# Side-chain changes in a minibinder against a DUF1127 protein

The target is a DUF1127 domain-containing protein from Rhodobacterales.

Target sequence: MATLTQTSPIAARPGRLNRITSDMRARFTRWQTYRRTFNELQALSGRELNDLGLSRSAIRSVALDAAYGHRD

Starting binder sequence: NEEEDLKEQLELYREIDREIRENIKKIKKLIREVEEGGGPDGAEDIRELAELLAIAVRALEEADEEIERVERRLEEAKKNQ

In silico complex, binder last:
Amino acid sequence: MATLTQTSPIAARPGRLNRITSDMRARFTRWQTYRRTFNELQALSGRELNDLGLSRSAIRSVALDAAYGHRD
Amino acid sequence: NEEEDLKEQLELYREIDREIRENIKKIKKLIREVEEGGGPDGAEDIRELAELLAIAVRALEEADEEIERVERRLEEAKKNQ
């Protein structure tokens, strides 16, 4: 059953650097999404927020959800 | 209360800043390792790491800008007490 072609999962997964860089890129992307969303919502007037159904106190929670996902 | 919310924002942004700085150190270390012993893909690896470094530096600048903004707001909130 076991043969010389049975390699470890590590040997069958070239590009360890790709996994490391992908993880780091995702971290930077989540931060940048949070910052962008927070600043865009913060720049809205009270009327514009109301049209979206949001209070100003909800802006940070919405930005966190946009960047890191819904956790309700 | 505004002051407590600003402190929470500052704590979050300082944690993010710290993480980005550590990641920048790791990226620079990886670049040196590839330069010293990269295989046939060494040039492509360097290009990919350099692009990631540029993204990380931009992310760091953004975190530092947010920290400065929150620090100013927090100082102003304390003066109005």

All structures and binding outcomes described here come from computation, and none has been measured.

## 1. I20L, E65F and E66L

In the starting binder, Ile20 rests against target Phe28, and Glu65 and Glu66 form salt bridges with target Arg35. Glu66 also touches target Trp31 and hydrogen-bonds to Asn39. With I20L, E65F and E66L, predicted affinity falls, so the starting design remains the incumbent. Both leucines pack against the target, but Phe65 finds no steady partner. Losing two acidic partners for Arg35 is a likely cost.

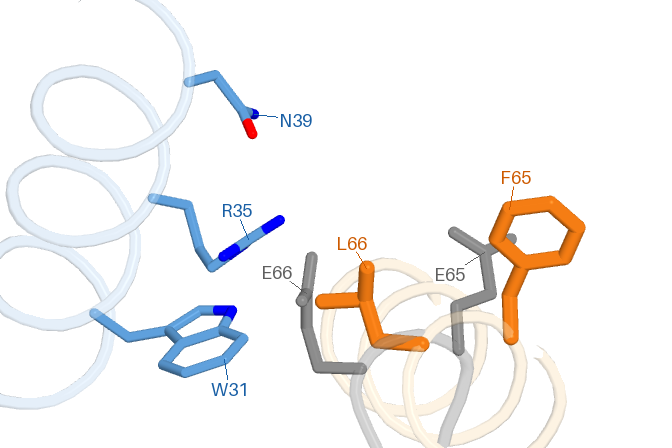
E66L and E65F near target Trp31, Arg35 and Asn39, with old side chains gray, new ones orange and target residues blue. Here and below, any dashes link polar atoms that lie close in one sampled model; the text counts only contacts that most of the models share.

## 2. A50K and E66D

A50K alters a position without steady target contact, while E66D shortens the glutamate that meets target Trp31, Arg35 and Asn39. Predicted affinity falls sharply. Binder Asp66 keeps the salt bridge and hydrogen bond but loses its packing. Reach may therefore matter as well as charge, although an effect of Lys50 cannot be excluded.

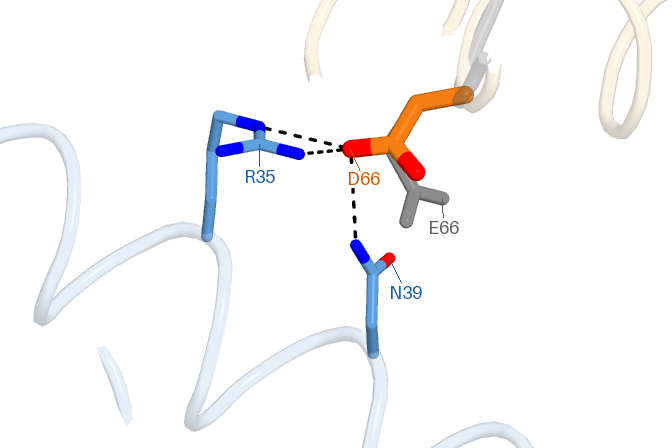
E66D beside target Arg35 and Asn39, with the old binder laid onto the new pose.

## 3. E8R and A59N

E8R replaces a glutamate that grazes target Arg60. A59N replaces an alanine that touches target Phe28 and makes a backbone hydrogen bond to Trp31. Predicted affinity rises, and this candidate becomes the incumbent.

Binder Asn59 hydrogen-bonds to the Phe28 backbone and lies against Trp31, whereas Arg8 has no steady contact. The binder's first helix also gains packing against target Leu64 and Tyr68. A small amide plausibly suits the backbone beside these rings, but neither change is tested alone.

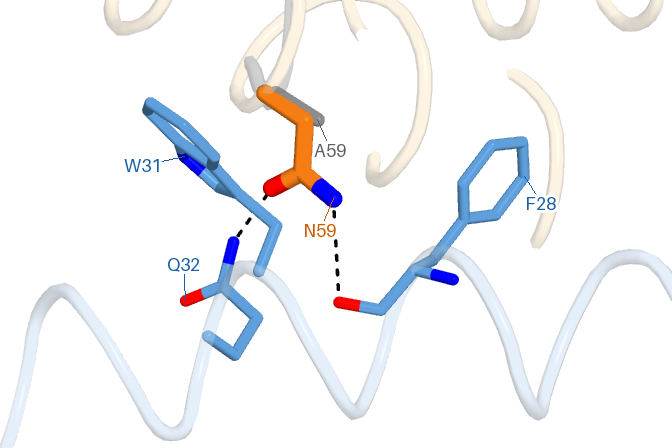
A59N among target Phe28, Trp31 and Gln32, with the old binder laid onto the new pose.

## 4. R18A and N23I

Binder Arg18 has no lasting target contact, and Asn23 touches target Met24 and Phe28. R18A with N23I leaves predicted affinity about the same, and the incumbent stays. Ile23 adds packing against target Arg27, perhaps offset by losses elsewhere, including the bond from binder Asn59 to the target backbone.

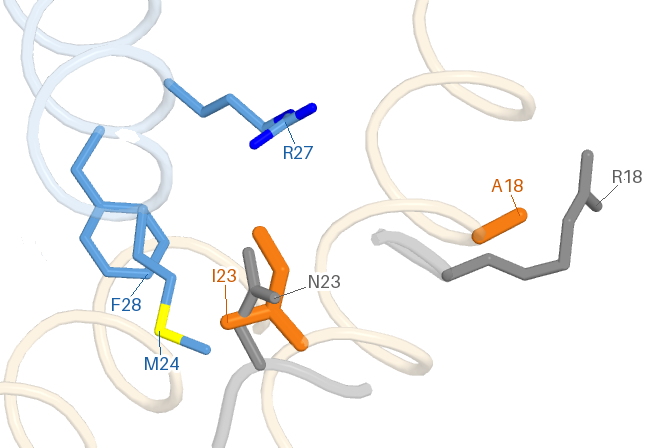
N23I and R18A, shown with target Met24, Arg27 and Phe28.

## 5. E19I, E44D and E66V

E19I and E44D replace the salt-bridge partners of target Arg27 and Arg13. E66V replaces a glutamate that now bridges target Arg35 and Arg60, hydrogen-bonds to Tyr34 and touches Trp31. Predicted affinity falls. The pose shifts, and of the new residues only Val66 makes firm contact, against Arg35. The loss of salt bridges at all three positions probably contributes.

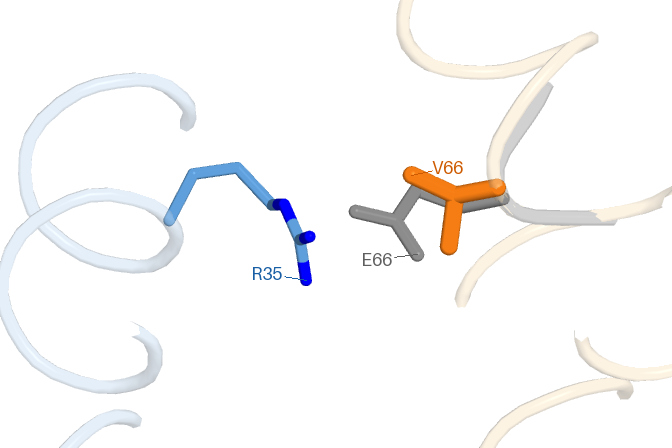
E66V next to target Arg35, with the old binder laid onto the new pose.

## 6. D41T and R69D

D41T changes a loop residue that brushes target Arg13, and R69D reverses a positive charge lying against target Arg60. Predicted affinity holds level, and neither change is kept. Binder Thr41 has no steady contact, while Asp69 forms a salt bridge with Arg60. The contacts do not explain why this better charge match brings no gain.

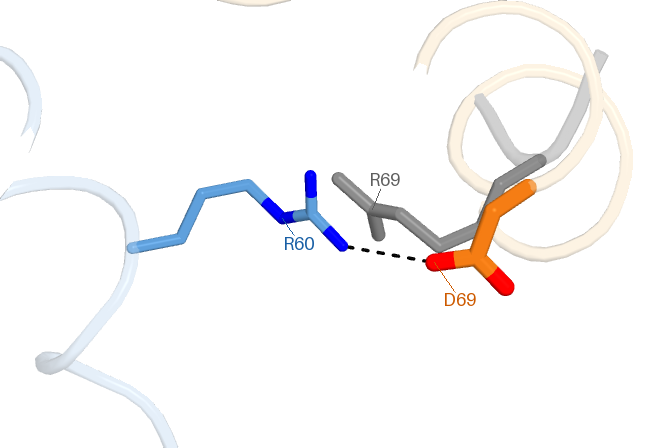
R69D beside target Arg60.

## 7. I20L, N23E and I55V

I20L, N23E and I55V alter three residues around target Phe28, with binder Asn23 also touching target Met24. Predicted affinity is essentially unchanged, so the incumbent stands. All three replacements keep their packing, which suggests tolerance here. Binder Glu23 pairs with target Arg27 as binder Glu19 lets go, apparently trading one salt bridge for another.

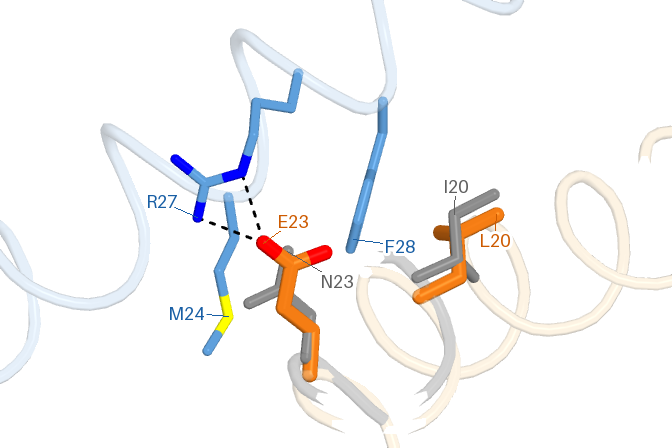
N23E and I20L with target Met24, Arg27 and Phe28.

## 8. I16A and E51D

Binder Ile16 sits against target Trp31 and Tyr68, while Glu51 only skims target Arg25. When I16A and E51D shorten both, predicted affinity falls. Ala16 still meets Trp31 but not Tyr68, and Asp51 has no steady partner. Reduced nonpolar coverage of the two rings is the likelier cause.

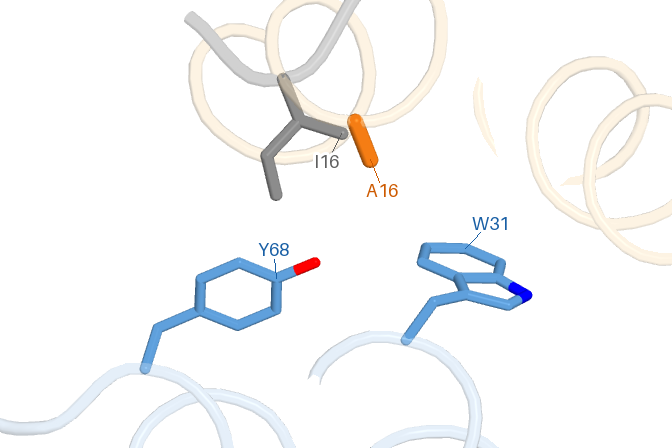
I16A near target Trp31 and Tyr68.

## 9. N23M and R69D

This candidate combines N23M, at the contact with target Met24 and Phe28, with R69D, next to target Arg60. Predicted affinity stays about level, and the incumbent is retained. Binder Met23 additionally reaches target Arg27, and Asp69 again pairs with Arg60. These gains may be cancelled as binder Ile27 and Asn59 lose their contacts with Phe28.

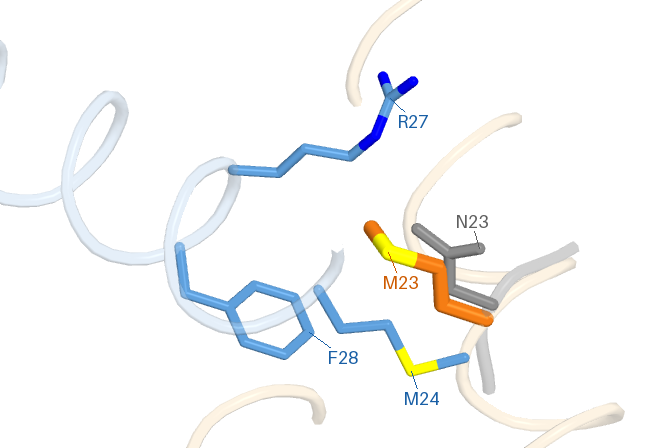
N23M alongside target Met24, Arg27 and Phe28.

## 10. L49I and A56I

L49I changes a leucine in light contact with target Leu17 and Thr21, and A56I enlarges an alanine lying against target Phe28. Predicted affinity falls steeply. Binder Ile49 and Ile56 merely graze target Leu17 and Met24, respectively, and Phe28 loses contact with binder positions 23, 27 and 56. The branched side chain at 56 probably takes up room that the ring needs.

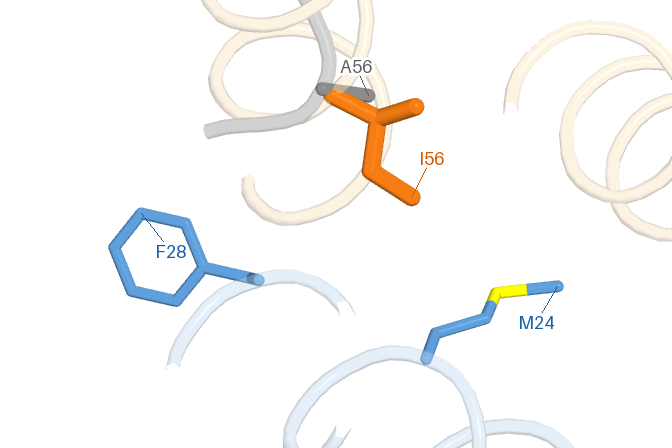
A56I with target Met24 and Phe28.

## 11. I20L and A56M

Binder Ile20 and Ala56 both touch target Phe28. With I20L and A56M, predicted affinity falls. Met56 lies against target Met24 instead, and Phe28 loses several binder contacts, including position 20. Because I20L is tolerated in candidate 7, bulk at position 56 is again the stronger suspect.

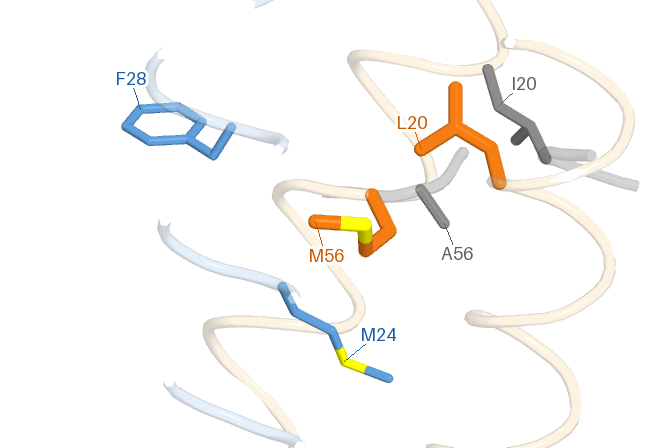
A56M and I20L near target Met24 and Phe28.

## 12. N23S, I27Q and E62D

N23S and I27Q replace two residues touching target Met24 and Phe28. E62D shortens a glutamate that hydrogen-bonds to target Trp31 and pairs with Arg35. Predicted affinity falls. Binder Ser23 gains a hydrogen bond to target Arg27, but neither it nor Gln27 reaches Phe28, and Asp62 keeps only its packing against Trp31. Either set of losses could be responsible.

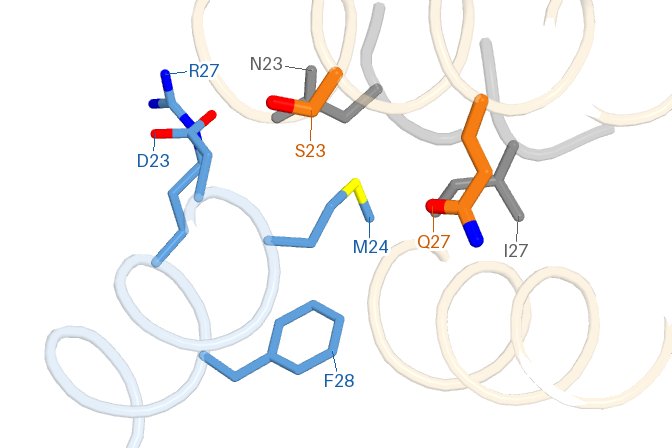
N23S and I27Q among target Asp23, Met24, Arg27 and Phe28.

## 13. I16S, L30F and E62K

I16S alters the contact with target Trp31 and Tyr68, L30F the contact with Leu17, and E62K the acidic partner of Trp31 and Arg35. Predicted affinity falls sharply. No reliable bound arrangement emerges, so the new contacts are unknown. Lost nonpolar packing, crowding and repulsion from Arg35 are all possible causes.

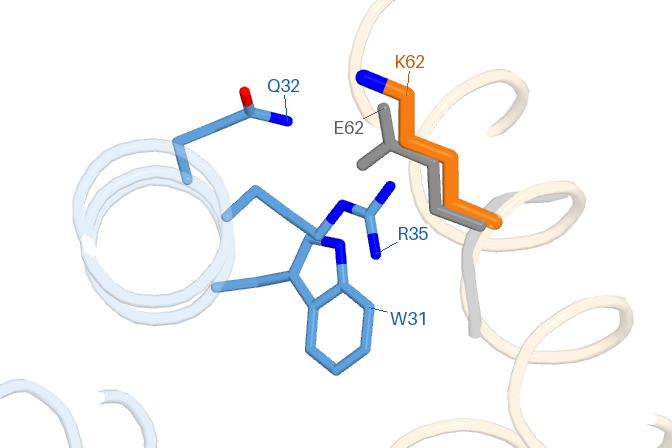
E62K with target Trp31, Gln32 and Arg35, with the candidate laid onto the earlier design's pose.

## 14. D45L and R69V

Binder Asp45 pairs with target Arg13 and touches Leu17, while binder Arg69 lies against target Arg60. After D45L and R69V, predicted affinity falls by a wide margin. Leu45 keeps the packing but cannot form the salt bridge, and Val69 scarcely reaches Arg60. The missing acid may matter, though these contacts hardly account for so large a fall.

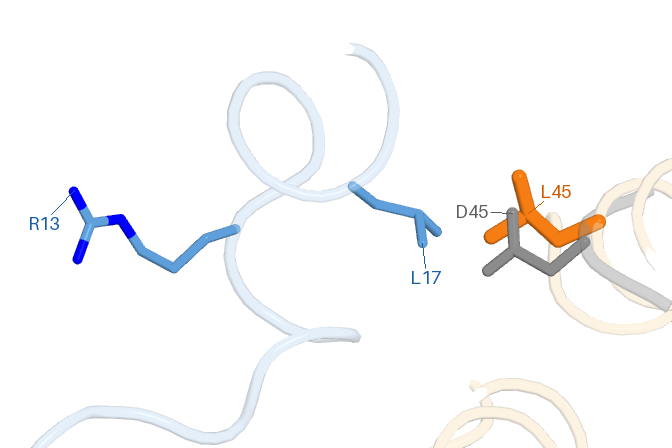
D45L beside target Arg13 and Leu17.

## 15. I20D and N59R

I20D puts an acid where isoleucine meets target Phe28, and N59R replaces the amide bonded to that residue's backbone. Predicted affinity falls steeply. Binder Asp20 makes little contact with the ring. Arg59 packs against target Phe28 and Trp31 but bonds to the Arg27 backbone instead. Placing charges in this aromatic patch probably carries a high cost in lost hydration.

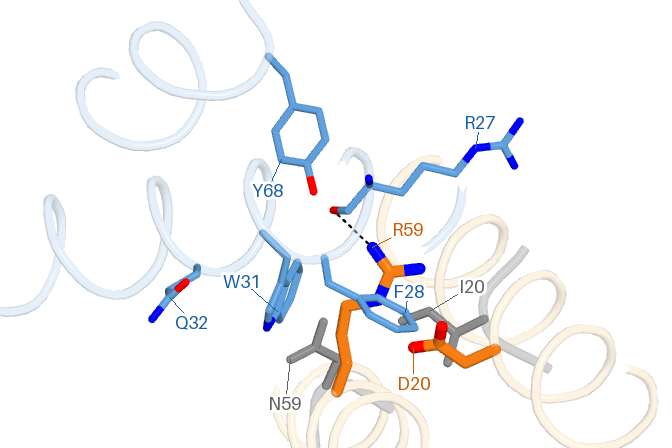
N59R and I20D with target Arg27, Phe28, Trp31, Gln32 and Tyr68.

## 16. Q9D, Y13L and E36A

Q9D replaces a glutamine touching target Leu64. Y13L replaces a tyrosine that contacts target Trp31, Tyr34 and Leu64 and hydrogen-bonds to Tyr34. E36A affects no steady contact. Predicted affinity rises, and all three changes are carried forward.

Binder Asp9 hydrogen-bonds to target Ser61 and lies against Arg60 and Leu64, Leu13 keeps only Trp31, and Ala36 stays out of contact. Elsewhere, binder Glu51 pairs with target Arg25, and binder Glu62 bonds to target Gln32. A short acid may suit the surface near Arg60, and the smaller leucine may let the helices settle, but their shares cannot be separated.

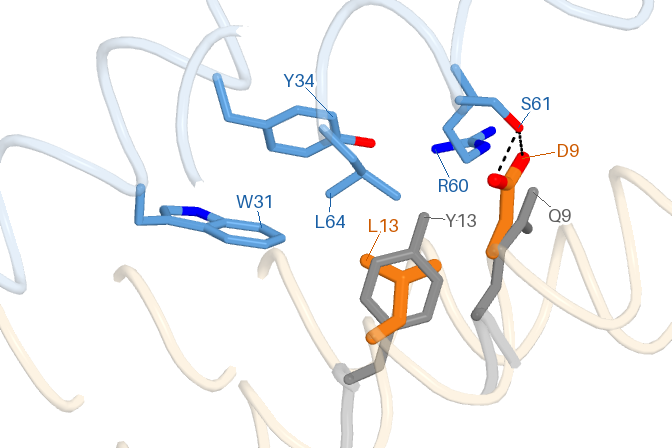
Y13L and Q9D with target Trp31, Tyr34, Arg60, Ser61 and Leu64.

## 17. L30E, E51V and E62M

L30E puts a charge at the contact with target Leu17. E51V removes the partner of target Arg25, and E62M removes that of Trp31, Gln32 and Arg35. Predicted affinity falls far below the incumbent's. The binder cannot be placed with confidence, so no contacts explain the result. All three candidates that replace binder Glu62 fare worse, suggesting that it matters, although each carries other changes.

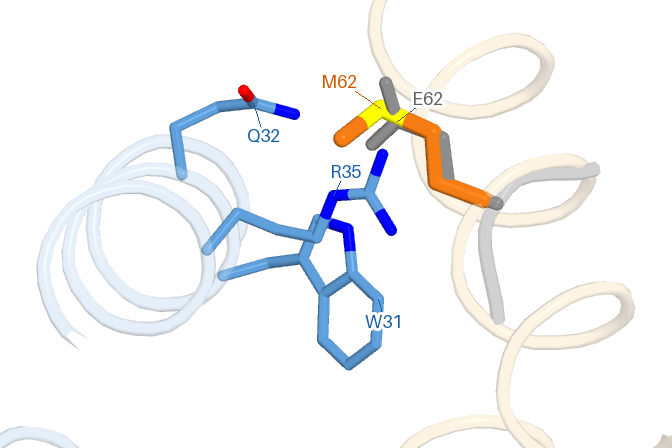
E62M near target Trp31, Gln32 and Arg35, with the candidate laid onto the earlier design's pose.

## 18. L12M and E15G

Binder Leu12 touches target Leu64 and Arg71, and binder Glu15 forms a salt bridge with Arg71. L12M and E15G leave predicted affinity about unchanged and are not adopted. Met12 keeps Leu64, while both contacts with Arg71 disappear, which suggests that this loop residue contributes little.

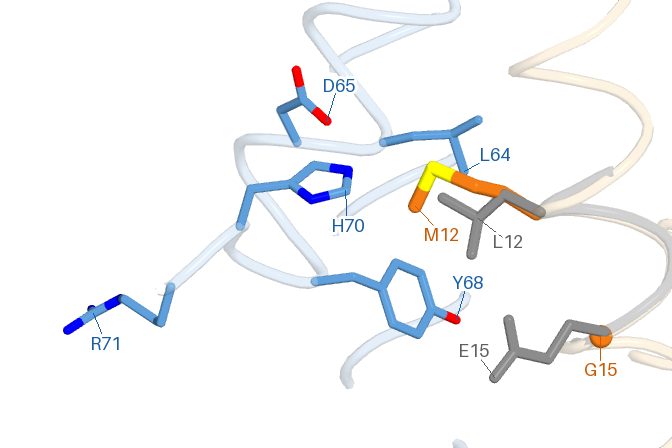
L12M and E15G with target Leu64, Asp65, Tyr68, His70 and Arg71.

## The final design and what the predictions favor

Candidate 16 is the best overall, carrying E8R, Q9D, Y13L, E36A and A59N. Its predicted affinity is far above that of the starting binder, and its interface is modelled with confidence.

Final binder sequence: NEEEDLKRDLELLREIDREIRENIKKIKKLIREVEAGGGPDGAEDIRELAELLAIAVRNLEEADEEIERVERRLEEAKKNQ

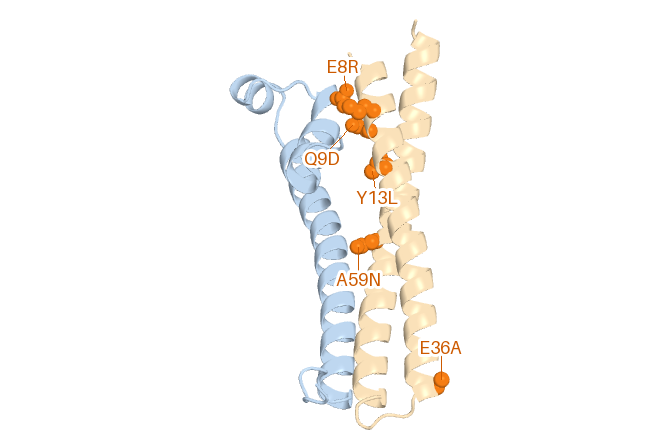
The final complex, with the target pale blue, the binder pale orange and side chains that differ from the start as orange spheres.

The predictions favor a binder that fits around target Phe28 and Trp31, although each position's role is inferred from combined changes. On the binder, this means aliphatic side chains at 13, 16, 20, 27, 52 and 55, a small alanine at 56, and an asparagine at 59 to bond to the target backbone. Binder Leu30 extends the packing to target Leu17.

Around this core, they favor acids facing the target's arginines: binder Glu62 and Glu66 at full length for Arg35, Asp9 near Arg60 and Ser61, and possibly Asp45. Binder positions 12, 15, 23 and 69 accept some substitutions without predicted gain. The changes to avoid are bulk at 56, charge beside target Phe28, small or polar replacements at 16 and 27, and shortening or removing the acids at 62 and 66.